Client: What surface does this nanobody cover on its target, a toxin from Methylococcales?

The target sequence is MQIKKTVLADEDLVDIYLYGSQNFGQSQAERYFAEINQAFSFLAVNPWVANERPEFVPPARIHPHGKHLIVYTVEDDFLLIVRVLHQRMDIKQHI

The starting nanobody is DVQLVESGGGLVQPGGSLRLSCAASESLSGINIVAWYRQGPGEQRELVAVIFSNGVTKYADSVKGRFTISRDNAKNMVYLLMSNLRPEDTAVYYCNRFPYDPWGQGTQVTVSS

Predicted structure:
Amino acid sequence: MQIKKTVLADEDLVDIYLYGSQNFGQSQAERYFAEINQAFSFLAVNPWVANERPEFVPPARIHPHGKHLIVYTVEDDFLLIVRVLHQRMDIKQHI
Amino acid sequence: DVQLVESGGGLVQPGGSLRLSCAASESLSGINIVAWYRQGPGEQRELVAVIFSNGVTKYADSVKGRFTISRDNAKNMVYLLMSNLRPEDTAVYYCNRFPYDPWGQGTQVTVSS
Repeated sequence: MQIKKTVLADEDLVDIYLYGSQNFGQSQAERYFAEINQAFSFLAVNPWVANERPEFVPPARIHPHGKHLIVYTVEDDFLLIVRVLHQRMDIKQHI
Repeated sequence: DVQLVESGGGLVQPGGSLRLSCAASESLSGINIVAWYRQGPGEQRELVAVIFSNGVTKYADSVKGRFTISRDNAKNMVYLLMSNLRPEDTAVYYCNRFPYDPWGQGTQVTVSS
């Protein structure tokens, strides 16, 4: 399944990379970033692993990784990464 | 595949300014995120600045307020305007699309009196 990302998901990823680099060093930031991308690949193969959450409009699925939540939807031909939010964020305010 | 080629490096005194250029071989409109990275002597490569296709910019804390990234889609160019340069800004600067490899040759910036 092809992976696509929203503009905001791409911004989230850059923020995660910058934060990690500045606070934990470049090597750890790159490792964590690679882990997130591996989680995207896992979800592209296993898109149904998380249940759809009907409290969101449109409904979305949430997969935890590390300190972040991967918010995604399954479209006809692709997996859409909607956001990558810190686990303490209010998901509804950021979707 | 779009190639990004860096230029504009050189020797500059502390407090000086320099503008780096990143030329795309094809249209930039297909590239969402263009990034400048740098690698100083004996250091790991670090992300310095990014610009998104929608014009949003983000900076490492070490360069905020001194560096400005800009994008000219009509010319297929991305620029990094570096102001108030310091010796610690000495590095090879790389332009690439985030988070893509492989890296180009880069352009050397040396800040020395």

Consultant: It covers a mostly helical face, where the target's acidic D10, E11 and D15 lie beside hydrophobic V14, Y17, L18 and F33. All three CDR loops and part of the framework make contact. Numbering runs sequentially along each chain. Every structure and binding effect here is computed rather than measured.

Client: Is V56->Q with F98->Y expected to be affinity-enhancing or affinity-reducing?

Consultant: Expected to be strongly reducing. In the starting design, CDR2's V56 only grazes target E11, while CDR3's F98 rests against target V14, Y17 and F33. The candidate cannot be placed reliably. An added hydroxyl may suit that hydrophobic patch poorly, but neither substitution can be blamed alone.

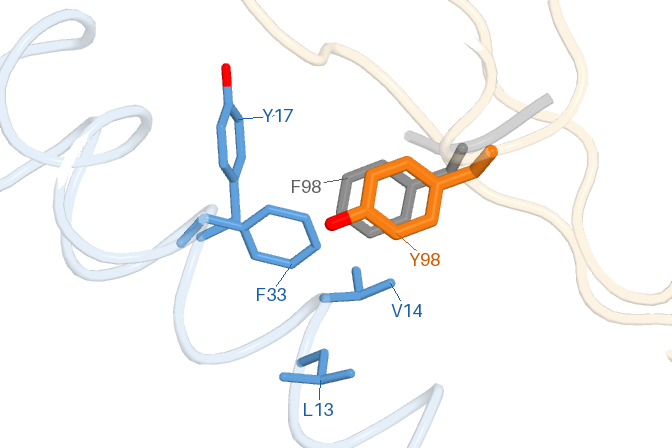
F98->Y is shown near target L13, V14, Y17 and F33, with the old side chain gray, the new one orange and target residues blue. The close-ups each come from a single predicted structure, whose polar contacts are dashed; the discussion ignores those that don't recur across predictions.

Client: What's the predicted binding outcome of V56->H with K58->R?

Consultant: An improvement, making this the current lead. In CDR2, H56 now packs against target E11 and hydrogen-bonds to it. K58 had a salt bridge to target D15, whereas R58 bridges both E11 and D15. Binder N54 also gains a hydrogen bond to E11 and contact with target V7. These donors plausibly suit the acidic patch, though the substitutions' separate contributions are unknown.

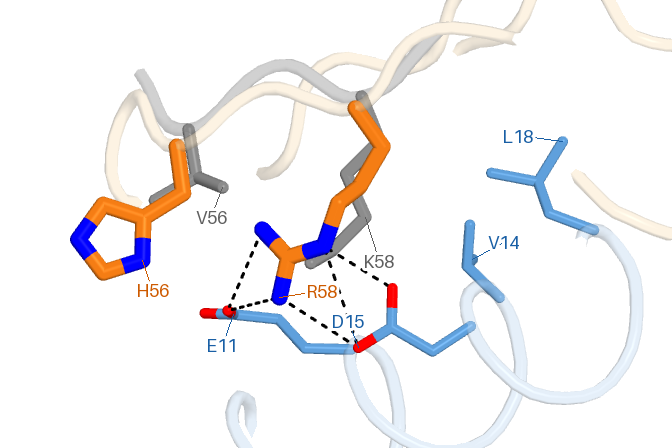
K58->R and V56->H are shown with target E11, V14, D15 and L18.

Client: Is N54->H predicted to improve on the current lead?

Consultant: No, roughly equal, so N54 stays. Histidine at this CDR2 position keeps the contact with target V7 and the hydrogen bond to E11. Its extra packing against E11 brings no evident benefit.

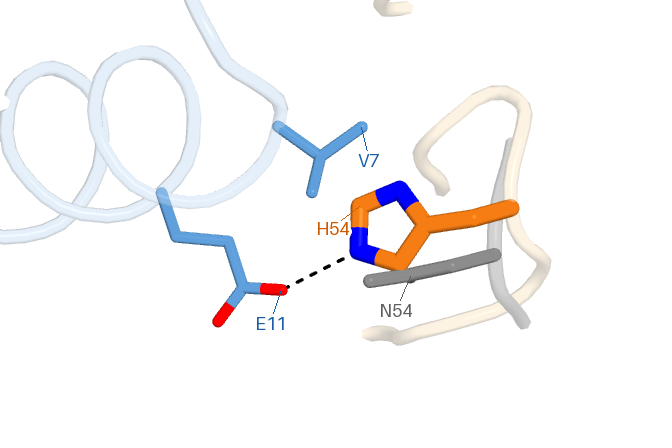
N54->H is shown with target V7 and E11.

Client: Is P99->L expected to enhance or reduce affinity?

Consultant: Expected to enhance it, and it joins the current lead. In CDR3, proline touched target F33, while leucine reaches Y17 too, probably covering the aromatic patch more fully. Binder R58 also picks up target L18.

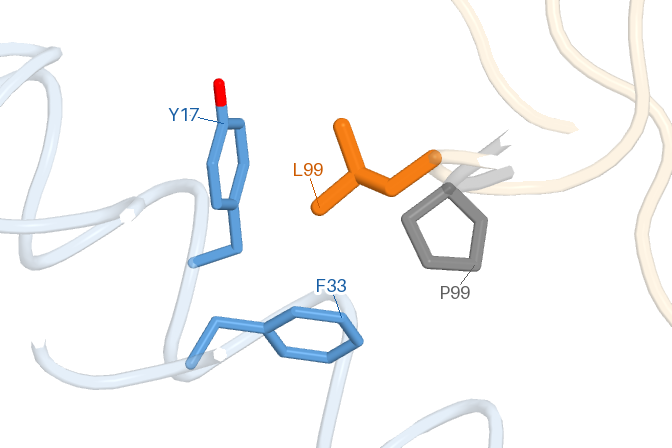
P99->L is shown with target Y17 and F33.

Client: What's the modelled binding outcome of F52->N?

Consultant: A large reduction. This CDR2 ring lay across target D10, E11 and V14. Asparagine instead touches V7 and hydrogen-bonds to E11, while binder N54 and H56 lose their own hydrogen bonds to E11. The new polar contact apparently cannot replace the ring's broad packing.

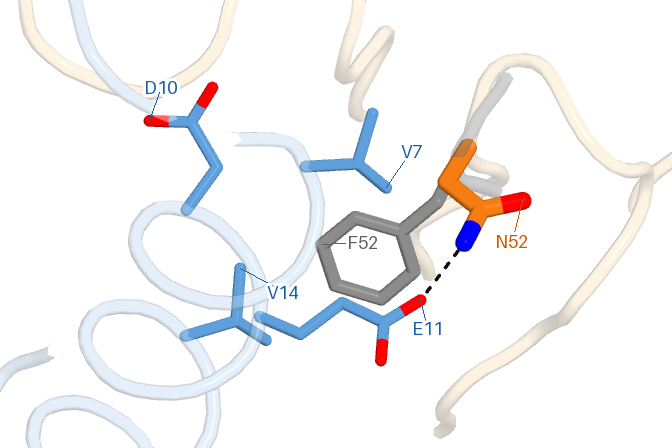
F52->N is shown with target V7, D10, E11 and V14.

Client: Would I33->L be predicted to beat the current lead?

Consultant: Yes, an improvement, and it is carried forward. Either side chain at this CDR1 position packs against target D10, but neighboring binder N32 gains a hydrogen bond to the backbone of target T6. Leucine's shape may let the loop settle better.

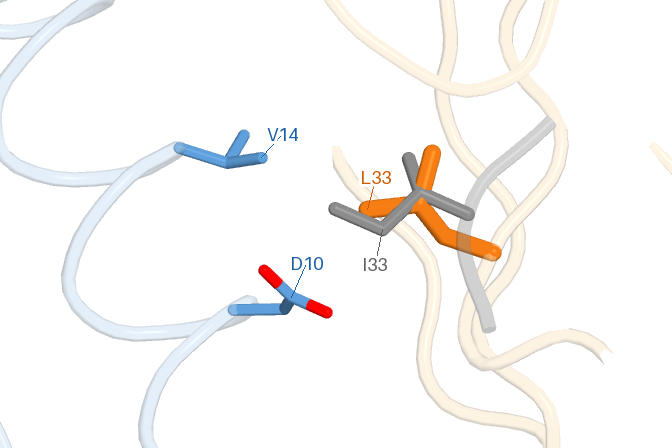
I33->L is shown with target D10 and V14.

Client: Should we expect N32->L to raise or lower affinity?

Consultant: Expect it to lower affinity sharply. CDR1's N32 hydrogen-bonds to target D10 and the backbone of K5 and T6, and rests against V7. Leucine is similar in size but cannot make those bonds and only skims the surface, which likely explains the loss.

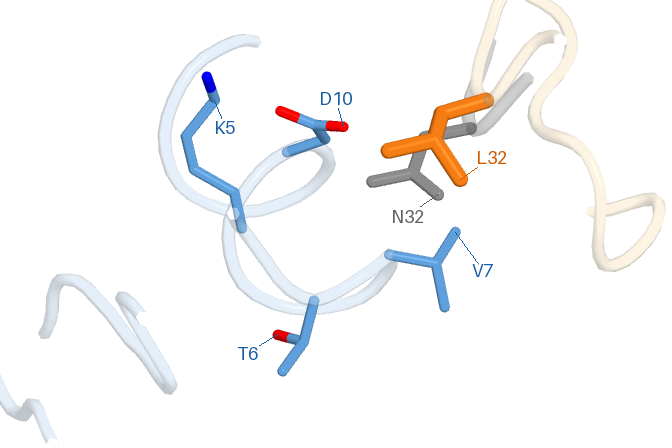
N32->L is shown with target K5, T6, V7 and D10.

Client: What does S53->L do to predicted binding?

Consultant: No meaningful shift, so S53 stays. This CDR2 serine only brushes target V7. Leucine packs against it, but that added contact seems to matter little.

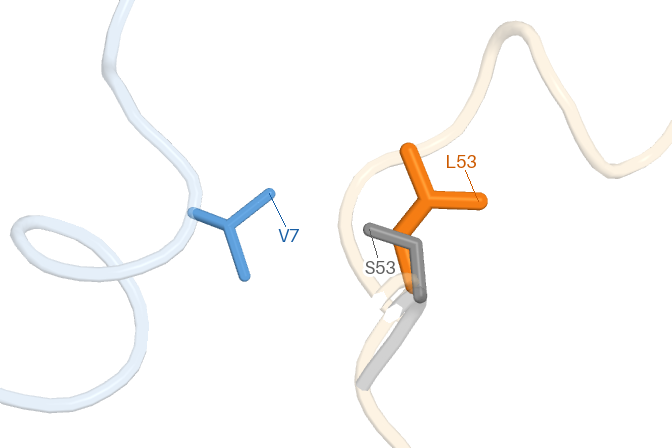
S53->L is shown with target V7.

Client: Is the N54->W candidate predicted to be an improvement?

Consultant: No, a large step backward. Asparagine touched target V7 and hydrogen-bonded to E11, whereas this candidate has no dependable bound arrangement. Tryptophan may be too bulky, but there are no reliable contacts to confirm that.

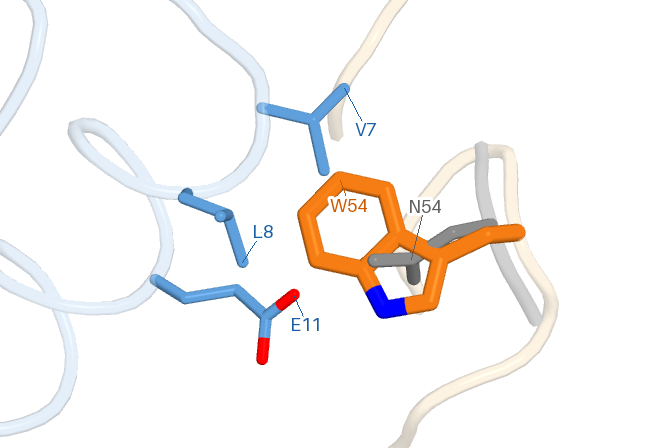
N54->W is laid onto the earlier design's pose, beside target V7, L8 and E11.

Client: Is F52->L expected to strengthen or weaken binding?

Consultant: Expected to weaken it. Leucine keeps the ring's contacts with target V7, D10 and E11 but misses V14, and binder N54 loses its hydrogen bond to E11. Being hydrophobic seems insufficient without phenylalanine's reach and shape.

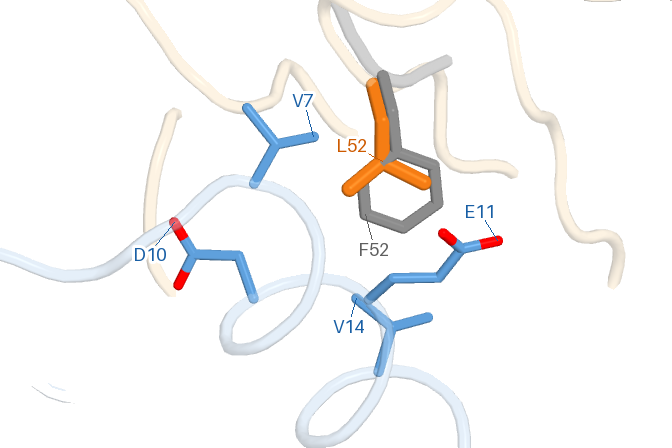
F52->L is shown with target V7, D10, E11 and V14.

Client: What's the computed binding outcome of N54->K?

Consultant: A large reduction. Although its charge complements target E11, lysine makes no lasting contact, giving up asparagine's hydrogen bond and its packing against target V7. Fit probably matters more than charge here.

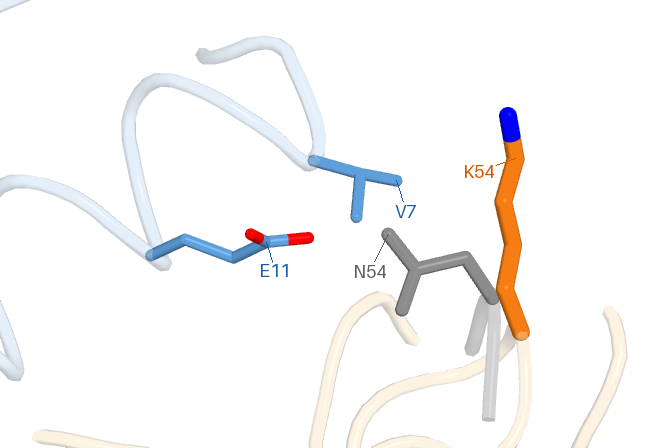
N54->K is shown with target V7 and E11.

Client: Is R58->I predicted to do better than the current lead?

Consultant: No, a step backward. Isoleucine still touches target L18, but loses V14 and the salt bridges to E11 and D15. Removing the positive partner of those acids is the likely cost.

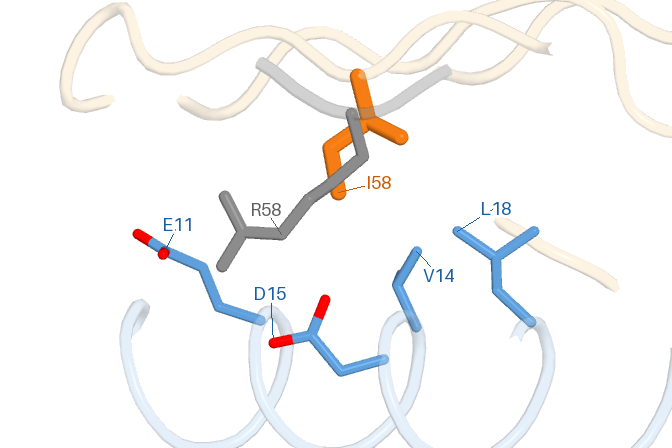
R58->I is shown with target E11, V14, D15 and L18.

Client: Is S53->N with R58->N expected to enhance or reduce affinity?

Consultant: Expected to reduce it. Binder position 53 hardly meets target V7 either way. N58 hydrogen-bonds to target D15 and keeps L18, but lacks arginine's salt bridges and V14 contact. That suggests a neutral donor is insufficient, though the substitutions are not separated.

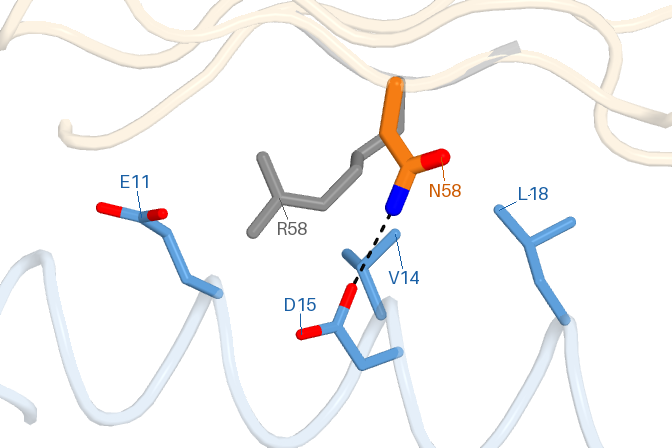
R58->N is shown with target E11, V14, D15 and L18.

Client: What's the predicted outcome of F52->W with L99->R?

Consultant: A large reduction in modelled binding. W52 keeps target E11 and V14 but loses V7 and D10. R99 retains target Y17 and F33 and adds a salt bridge to E30. Meanwhile, binder N32 loses its bonds to the target backbone and its V7 contact. The larger ring may displace CDR1, but either substitution could be responsible.

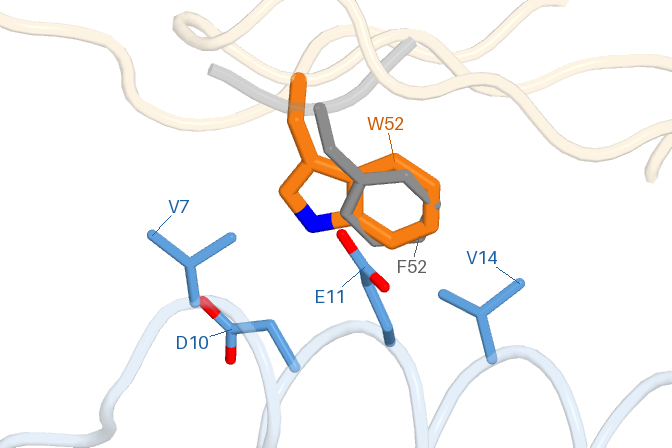
F52->W is shown with target V7, D10, E11 and V14.

Client: Do the predictions put N54->S ahead of the current lead?

Consultant: No, roughly equal, and N54 is retained. Serine loses target V7 but keeps the hydrogen bond to E11. Histidine kept it too, suggesting that this bond matters more than the packing.

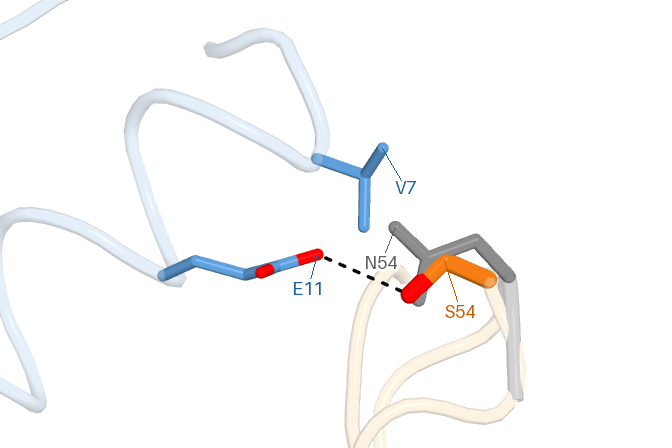
N54->S is shown with target V7 and E11.

Client: Is N32->I with H56->N expected to be affinity-enhancing or affinity-reducing?

Consultant: Expected to be strongly reducing. I32 packs against target V7 and D10 but forfeits the hydrogen bonds to K5, T6 and D10. N56 preserves histidine's contacts with target E11. Given the N32->L result, position 32 is the likelier cause, although this pair cannot prove it.

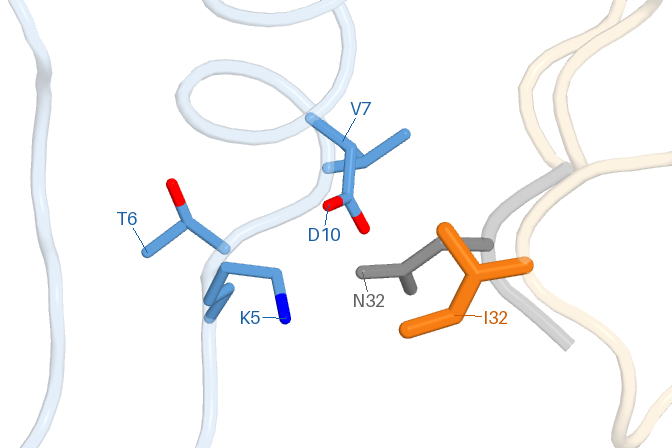
N32->I is shown with target K5, T6, V7 and D10.

Client: What's the modelled binding outcome of V50->I with F52->Y?

Consultant: A reduction. In CDR2, I50 presses against target V14, which valine only grazed, but Y52 loses phenylalanine's contact with target D10. Binder R58 loses its salt bridge to E11, and framework Q44 and L47 lose packing against target Q26 and Y17, respectively. The added bulk of either substitution may shift the interface.

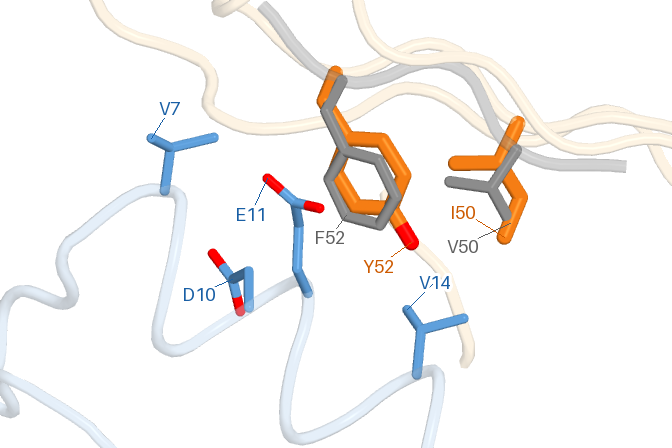
F52->Y and V50->I are shown with target V7, D10, E11 and V14.

Client: Which design comes out best overall?

Consultant: The one carrying I33->L, V56->H, K58->R and P99->L. It is predicted to bind far better than the start, with a confidently modelled interface.

Its sequence is DVQLVESGGGLVQPGGSLRLSCAASESLSGINLVAWYRQGPGEQRELVAVIFSNGHTRYADSVKGRFTISRDNAKNMVYLLMSNLRPEDTAVYYCNRFLYDPWGQGTQVTVSS

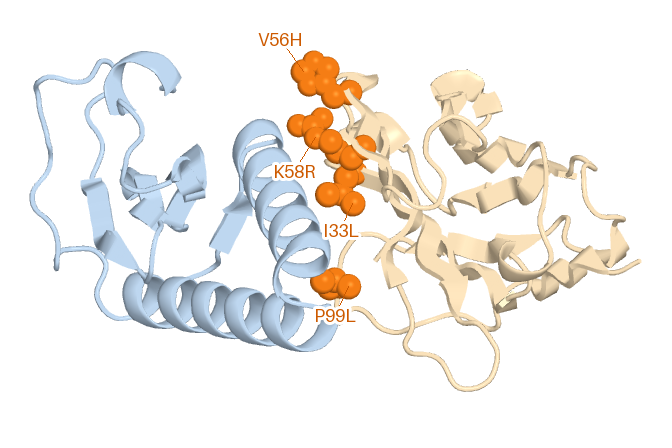
The final complex shows the target in pale blue and the binder in pale orange, with side chains that differ from the start as orange spheres.

Client: So what does this target want from a binder?

Consultant: The predictions favor hydrogen-bond donors and positive charge facing target E11 and D15: arginine at binder position 58, alongside histidine at 56 and a modestly sized polar residue at 54. In CDR1, they favor N32 for bonding to target D10 and the nearby backbone, with leucine beside it at 33.

For packing, they favor binder F52 across the target helix from V7 to V14, and F98 and L99 on the hydrophobic patch around target Y17 and F33. Framework Q44, R45, L47 and D61 add contacts, but no candidate varies them.

They argue against aliphatic replacements for N32, smaller side chains at 52, lysine or tryptophan at 54, and removing the charge at 58. Larger aromatics at 52 or 98 also look unfavorable, though that evidence comes only from paired substitutions.